# Changing a minibinder against the pyocin activator protein PrtN

The target is the pyocin activator protein PrtN from Alteromonadaceae.

Target sequence: MNSTTLSLLAQFGSAIIPFTDVVEKYIEVSYDTAIKQVKAGDIELNIFRLGNRQSSPYLVHVDDLSALLEKKRKNAMESLKECARELASARGKR

Starting binder sequence: SMSDSEVISEMEKIVDEQMKLKEKLDKVLENGSSDEEKEKLSKEITEFIKEANEAFKDMEDVDDEEIKRILKMLQEDVKDFENDFKAAFN

Here is the predicted structure of the unmutated complex.
Amino acid sequence: MNSTTLSLLAQFGSAIIPFTDVVEKYIEVSYDTAIKQVKAGDIELNIFRLGNRQSSPYLVHVDDLSALLEKKRKNAMESLKECARELASARGKR
Amino acid sequence: SMSDSEVISEMEKIVDEQMKLKEKLDKVLENGSSDEEKEKLSKEITEFIKEANEAFKDMEDVDDEEIKRILKMLQEDVKDFENDFKAAFN
């Protein structure tokens, strides 16, 4: 179990997390928009229901959330390095 | 004060060191390391966080808006890493 998963377990207190809680903390769109984006593949996250009723909440397994966050953090760190290099190149060294 | 080039170079060093320390942290957690190995890494990460935050203070006067935005993103990433570290070792 890696540090990201341990942090999420400590934060949410469960391995099964309501998707509404994930959206509130990590996804900056409305809940309904977040569902559409997951189903369209724009957010690489598995969401599921335990029943088929419209009232059944969407849920997320902590391992799937951990994988999403780790990928996004790695991509963000690499993007920071790329932006820093492009900025330095455009201005020349000072 | 630091030039734009010096700020960018320092940010790159912070990114590289954090990525290395994150990899070490996850290996320690996966492999079940000794108390001595955990304590050594804990001191390394604690020192890294201290040094990164001190460097961020030295960068606060940068005028360029894009460099400010990148700096803020990096500060948030270091804070996230600190939180992950504390969850893993506390």

Nothing here is measured in a lab: every structure and every outcome is a computer prediction.

## Trial 1: V15Q, M73I and D80Q

With these three changes, predicted binding is about the same. In the binder's first helix, Val15 rests against target Met77 and Lys81, whereas Gln15 reaches Met77 and Leu80. In the third helix, Ile73 grazes target Ala76, and Gln80 hydrogen-bonds to target Ser7. The binder also shifts, losing contacts that include the salt bridge from its Asp64 to target Arg91. Gains and losses may cancel, and the starting sequence remains the working design.

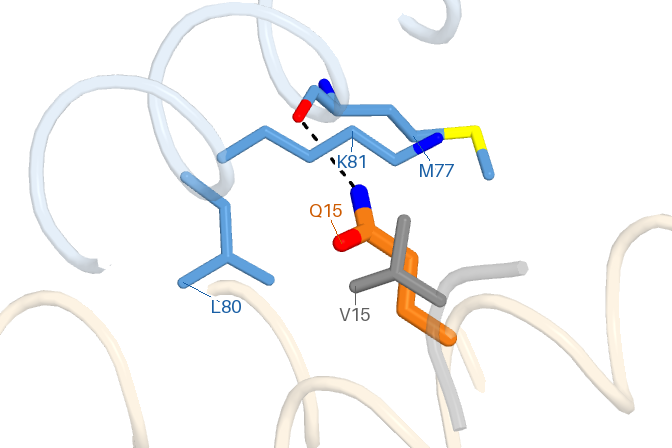
V15Q near target Met77, Leu80 and Lys81, with the old side chain gray, the new one orange and target residues blue. In every panel, a dashed line is a polar contact in that particular model; the description keeps to bonds found in a majority of the models.

## Trial 2: D26S

Predicted binding is much weaker. Asp26, in the binder's first helix, lies against target Asn2 and hydrogen-bonds to Ser3, including its backbone. Acidic side chains often cap the exposed backbone NH groups at the start of a helix, and serine may be too short to do so here. The variant cannot be placed reliably on the target, and the change is dropped.

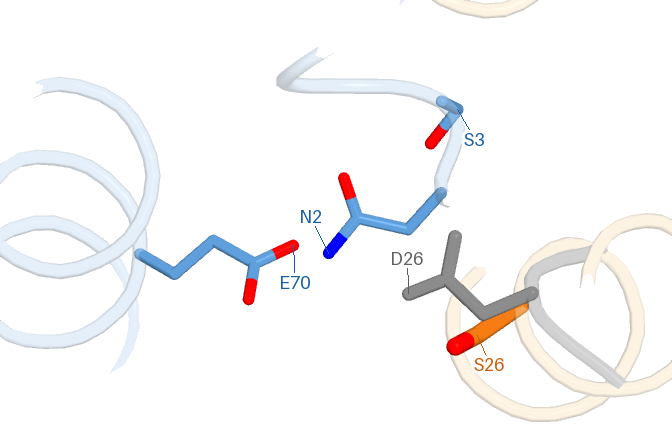
D26S overlaid on the earlier pose, near target Asn2, Ser3 and Glu70.

## Trial 3: I8V, E12Q and L74Y

This variant ranks far worse and is set aside. In the working design, Ile8 covers target Ala84, Leu87 and Ala88, Glu12 forms a salt bridge with target Arg85, and Leu74 meets target Leu80. The changes shrink the first side chain, neutralize the second and enlarge the third. No dependable complex emerges, and the trial cannot separate their effects.

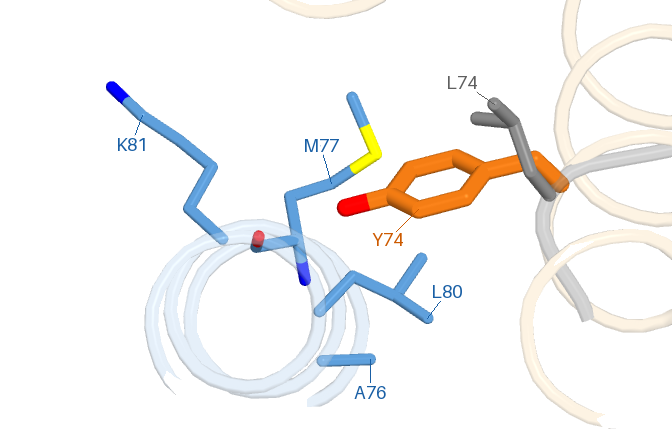
L74Y overlaid on the earlier pose, near target Ala76, Met77, Leu80 and Lys81.

## Trial 4: D84W

Tryptophan at this third-helix position weakens predicted binding. The binder's Asp84 hydrogen-bonds to target Ser7 and pairs with target Arg73. A bulky, uncharged ring cannot replace that salt bridge and probably fits the polar site poorly, though the variant's placement is uncertain. Asp84 stays.

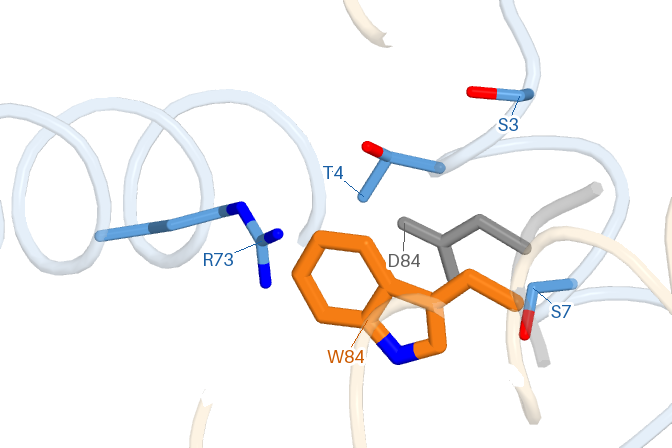
D84W beside target Ser3, Thr4, Ser7 and Arg73.

## Trial 5: M19L, L29H and E66R

Together these changes rank worse. In the working design, Met19 touches target Met77, Leu29 sits against target Asn2, Ser3 and Leu6, and Glu66 leans on target Leu87. Histidine makes a hydrophobic contact more polar, and arginine brings positive charge toward a basic target helix. Either could hurt, as could the branched leucine, but there is no trustworthy arrangement to inspect. None is kept.

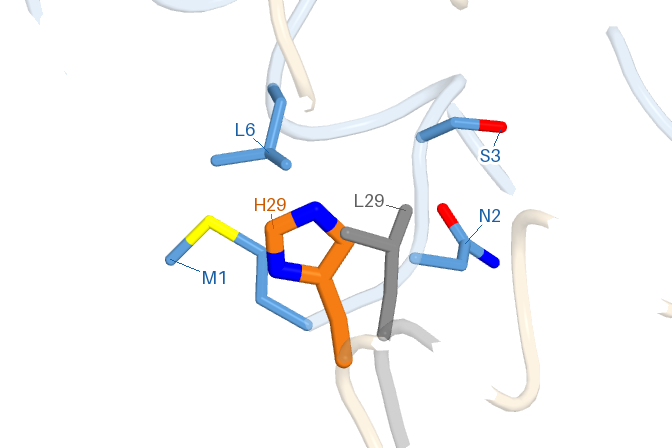
L29H beside target Met1, Asn2, Ser3 and Leu6.

## Trial 6: A88Q

Predicted binding is weaker with glutamine. Ala88, near the end of the binder's third helix, fits against target Ser3. A longer side chain may crowd this close approach, although the resulting complex is too uncertain to confirm it. The working design keeps alanine.

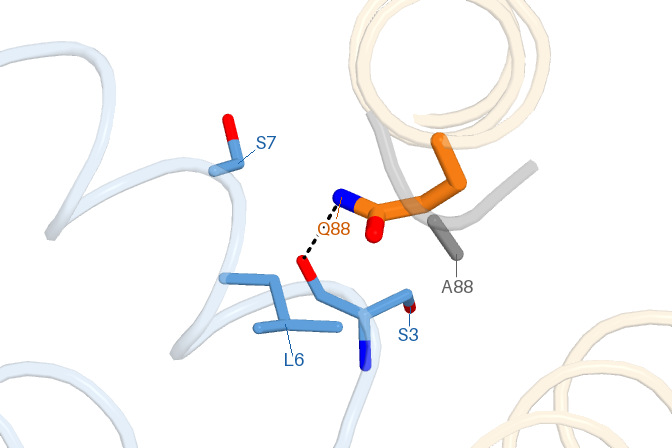
A88Q beside target Ser3, Leu6 and Ser7.

## Trial 7: K22N

The asparagine variant ranks worse. From the binder's first helix, Lys22 hydrogen-bonds to target Ser3 and Thr4 and forms a salt bridge with Glu70, linking two parts of the target. Asparagine is shorter and neutral, so it probably cannot span them. The variant's position is unresolved, and Lys22 is retained.

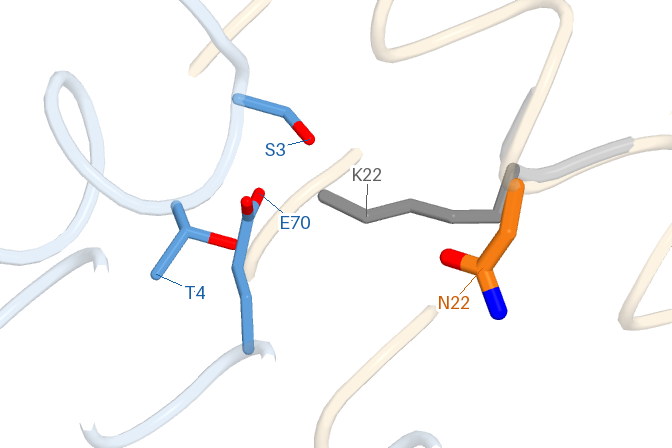
K22N overlaid on the earlier pose, near target Ser3, Thr4 and Glu70.

## Trial 8: E12K

Reversing this charge gives weaker predicted binding. The binder's Glu12 lies along target Arg85 and forms a salt bridge with it. Lysine would face a like charge instead, a plausible reason for the decline and for the lack of a reliable binding arrangement. The change is discarded.

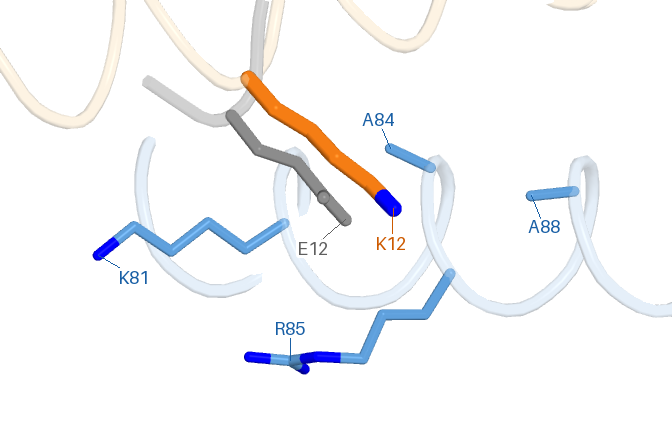
E12K beside target Lys81, Ala84, Arg85 and Ala88.

## Trial 9: R69K

The ranking is essentially unchanged. Arg69, in the binder's third helix, only brushes target Cys83, and Lys69 makes no lasting contact. The binder's Ile70 also loses touch with Cys83. Swapping one positive side chain for another at the interface's edge seems to matter little, and the working design stands.

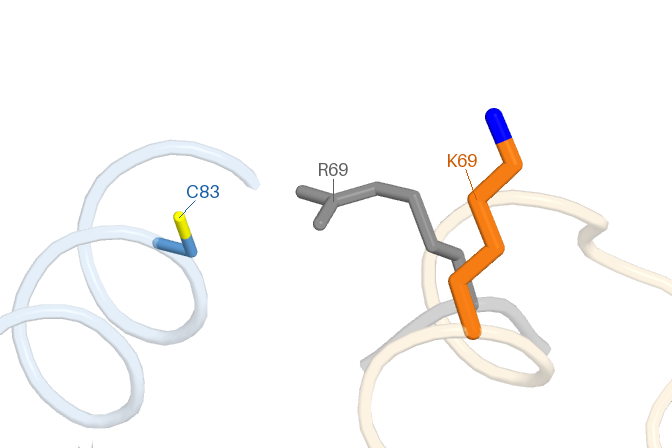
R69K near target Cys83.

## Trial 10: I8V

On its own, this change leaves predicted binding about level. The binder's Val8 still covers target Ala84 and Ala88 but no longer reaches Leu87, and its Asp77 loses contact with target Met77. The patch evidently tolerates a smaller hydrophobic residue, which points to E12Q, L74Y or the combination as the trouble in trial 3. Ile8 stays.

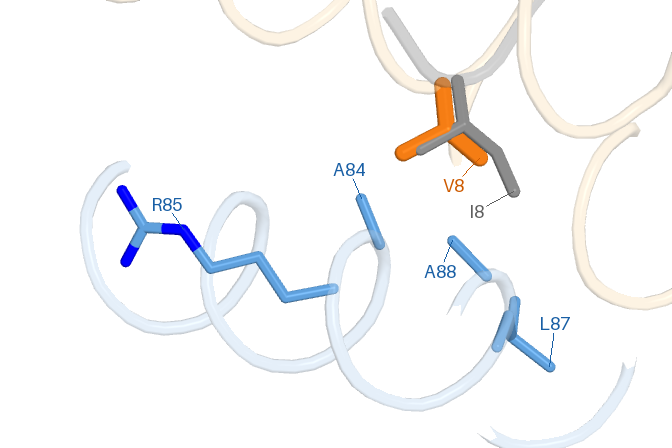
I8V beside target Ala84, Arg85, Leu87 and Ala88.

## Trial 11: D26R

The design ranks far worse with arginine, and no credible complex is found. The binder's Asp26 sits near target Glu70, so a positive replacement might seem attractive. However, arginine cannot accept hydrogen bonds from target Ser3 as aspartate can. Together with D26S, this suggests that those bonds outweigh any repulsion from Glu70. Asp26 remains.

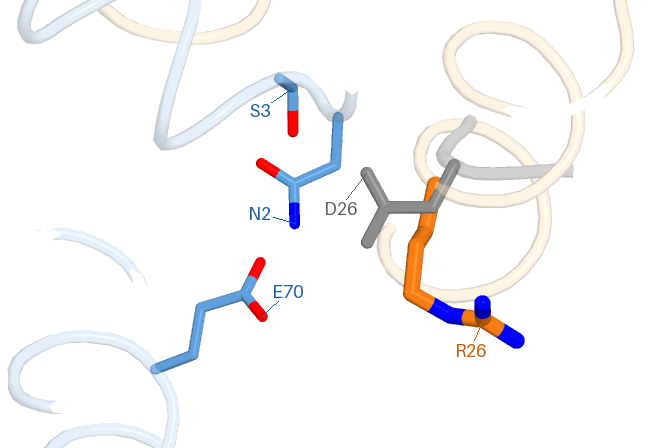
D26R overlaid on the earlier pose, near target Asn2, Ser3 and Glu70.

## Trial 12: M19Q

Predicted binding is much stronger. Met19, in the binder's first helix, touches target Met77, whereas Gln19 has no consistent partner on the target. Elsewhere, the binder's Ile70 gains contact with target Ala84, and its Leu74 loses target Leu80. These small shifts do not explain so large a gain, though a polar side chain may suit a position that is partly exposed to water. This variant becomes the working design.

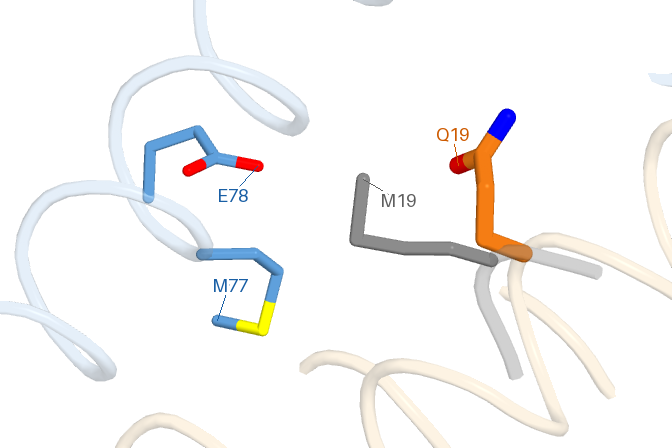
M19Q near target Met77 and Glu78.

## Trial 13: D61K

This charge reversal ranks better. Position 61 lies in the binder's second helix, and neither aspartate nor lysine is in regular contact with the target. The effect may be indirect, perhaps through charge balance within the acidic binder, but the contacts offer no explanation. Lys61 joins Gln19 in the working design.

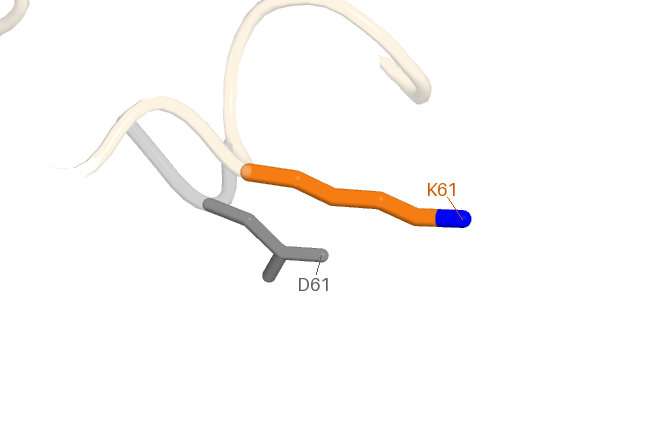
D61K, with no target residue close enough to be drawn.

## Trial 14: E12Q, D16E and D26Y

Predicted binding becomes much weaker with these first-helix changes. In the working design, Glu12 now only skims target Lys81, Ala84 and Arg85, Asp16 pairs with target Lys81, and Asp26 holds target Ser3. Given the earlier results at position 26, tyrosine is the leading suspect, but it is not tested alone and the variant has no reliable placement. All three changes are dropped.

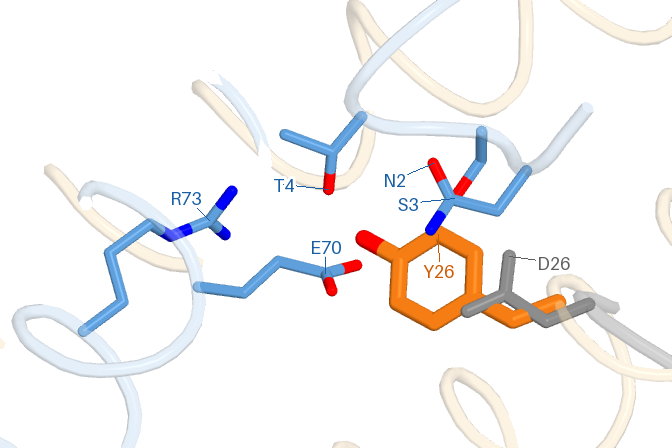
D26Y overlaid on the earlier pose, near target Asn2, Ser3, Thr4, Glu70 and Arg73.

## Trial 15: D77L

The variant ranks about level with the working design. Asp77, in the binder's third helix, touches target Met77 and engages Arg73 through a salt bridge and a backbone hydrogen bond. Leu77 gives up those polar links and nestles against Arg73, Ala76 and Met77. The binder's Val15 and Met73 also gain contact with target Leu80. Hydrophobic contact seems to repay the lost bonds and no more, so the change is not adopted here.

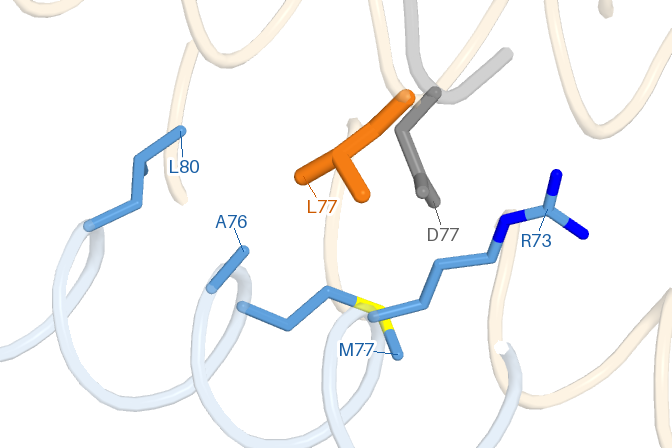
D77L beside target Arg73, Ala76, Met77 and Leu80.

## Trial 16: V15A, I70L and D77L

This combination strengthens predicted binding. The binder's Ala15 keeps valine's contacts with target Met77 and Lys81. Leu70 touches only target Cys83, where isoleucine also reached Leu80 and Ala84, and Leu77 sits as it does in trial 15. The binder's Gln18 and Gln19 now meet target Met77, and Gln19 hydrogen-bonds to target Lys81.

The smaller alanine may let the first helix settle closer. Since D77L alone makes no clear difference, the gain appears to need at least one of the other changes, but neither is isolated. All three enter the working design.

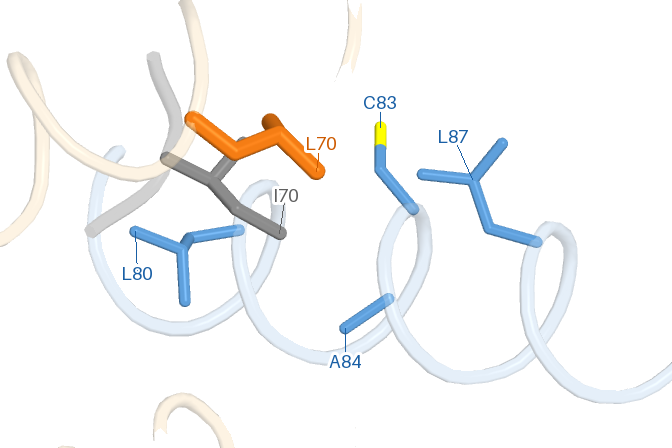
I70L beside target Leu80, Cys83, Ala84 and Leu87.

## Trial 17: E12R, L29I and L70K

The variant ranks far worse. The binder's Glu12 touches target Ala84 and pairs with Arg85, while Arg12 loses both. Ile29 preserves leucine's contacts with target Asn2, Ser3 and Leu6. Lys70 keeps target Cys83, reaches Leu80 and hydrogen-bonds to Ser79, but brings charge to a largely hydrophobic patch. The binder's Ala15, Gln18 and Glu66 also lose contacts. The lost salt bridge echoes E12K and is a likely contributor, although Lys70 or Ile29 may share the blame. The working design is unchanged.

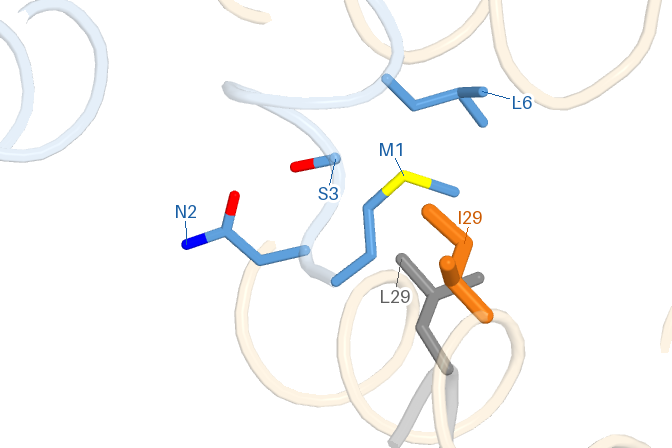
L29I beside target Met1, Asn2, Ser3 and Leu6.

## The final design

The best design comes from trial 16 and carries V15A, M19Q, D61K, I70L and D77L. It ranks far better than the start, and its interface is predicted with confidence.

Final binder sequence: SMSDSEVISEMEKIADEQQKLKEKLDKVLENGSSDEEKEKLSKEITEFIKEANEAFKDMEKVDDEEIKRLLKMLQELVKDFENDFKAAFN

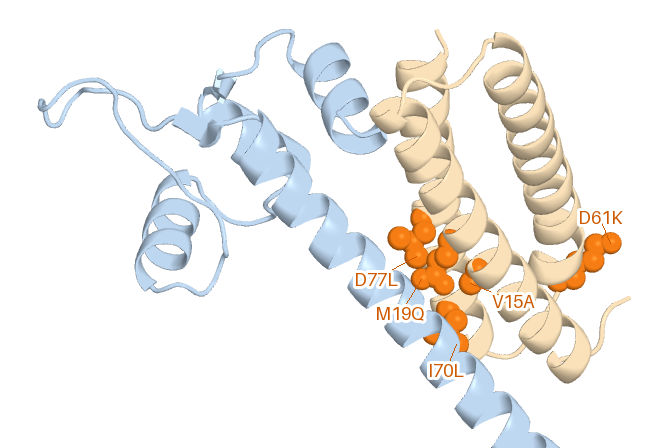
The final complex, with the target pale blue, the binder pale orange and side chains that differ from the start as orange spheres.

## What this target wants from a binder

The predictions favor a binder whose first and third helices grip both the target's N-terminus and its helix from Glu70 to Arg91. The polar anchors look least forgiving: binder Asp26 at target Ser3, Lys22 reaching Ser3, Thr4 and Glu70, and Asp84 between Ser7 and Arg73. A small residue is preferred at binder position 88.

Along the target's helix, the favored design sets acidic side chains against basic ones: binder Glu12 with Arg85, Asp16 with Lys81, Asp80 with Arg73, and Asp4 and Asp64 with Arg91. Hydrophobic residues at binder positions 8, 15, 70, 73, 74 and 77 cover the surface from target Ala76 to Ala88, with some freedom in size at 8 and 15. Glutamine is strongly favored over methionine at position 19, and lysine is preferred to aspartate at 61, though the contacts explain neither well.

The predictions argue against replacing binder Asp26, exchanging Lys22 for a short neutral residue, adding bulk at positions 84 or 88, and placing a positive charge at position 12.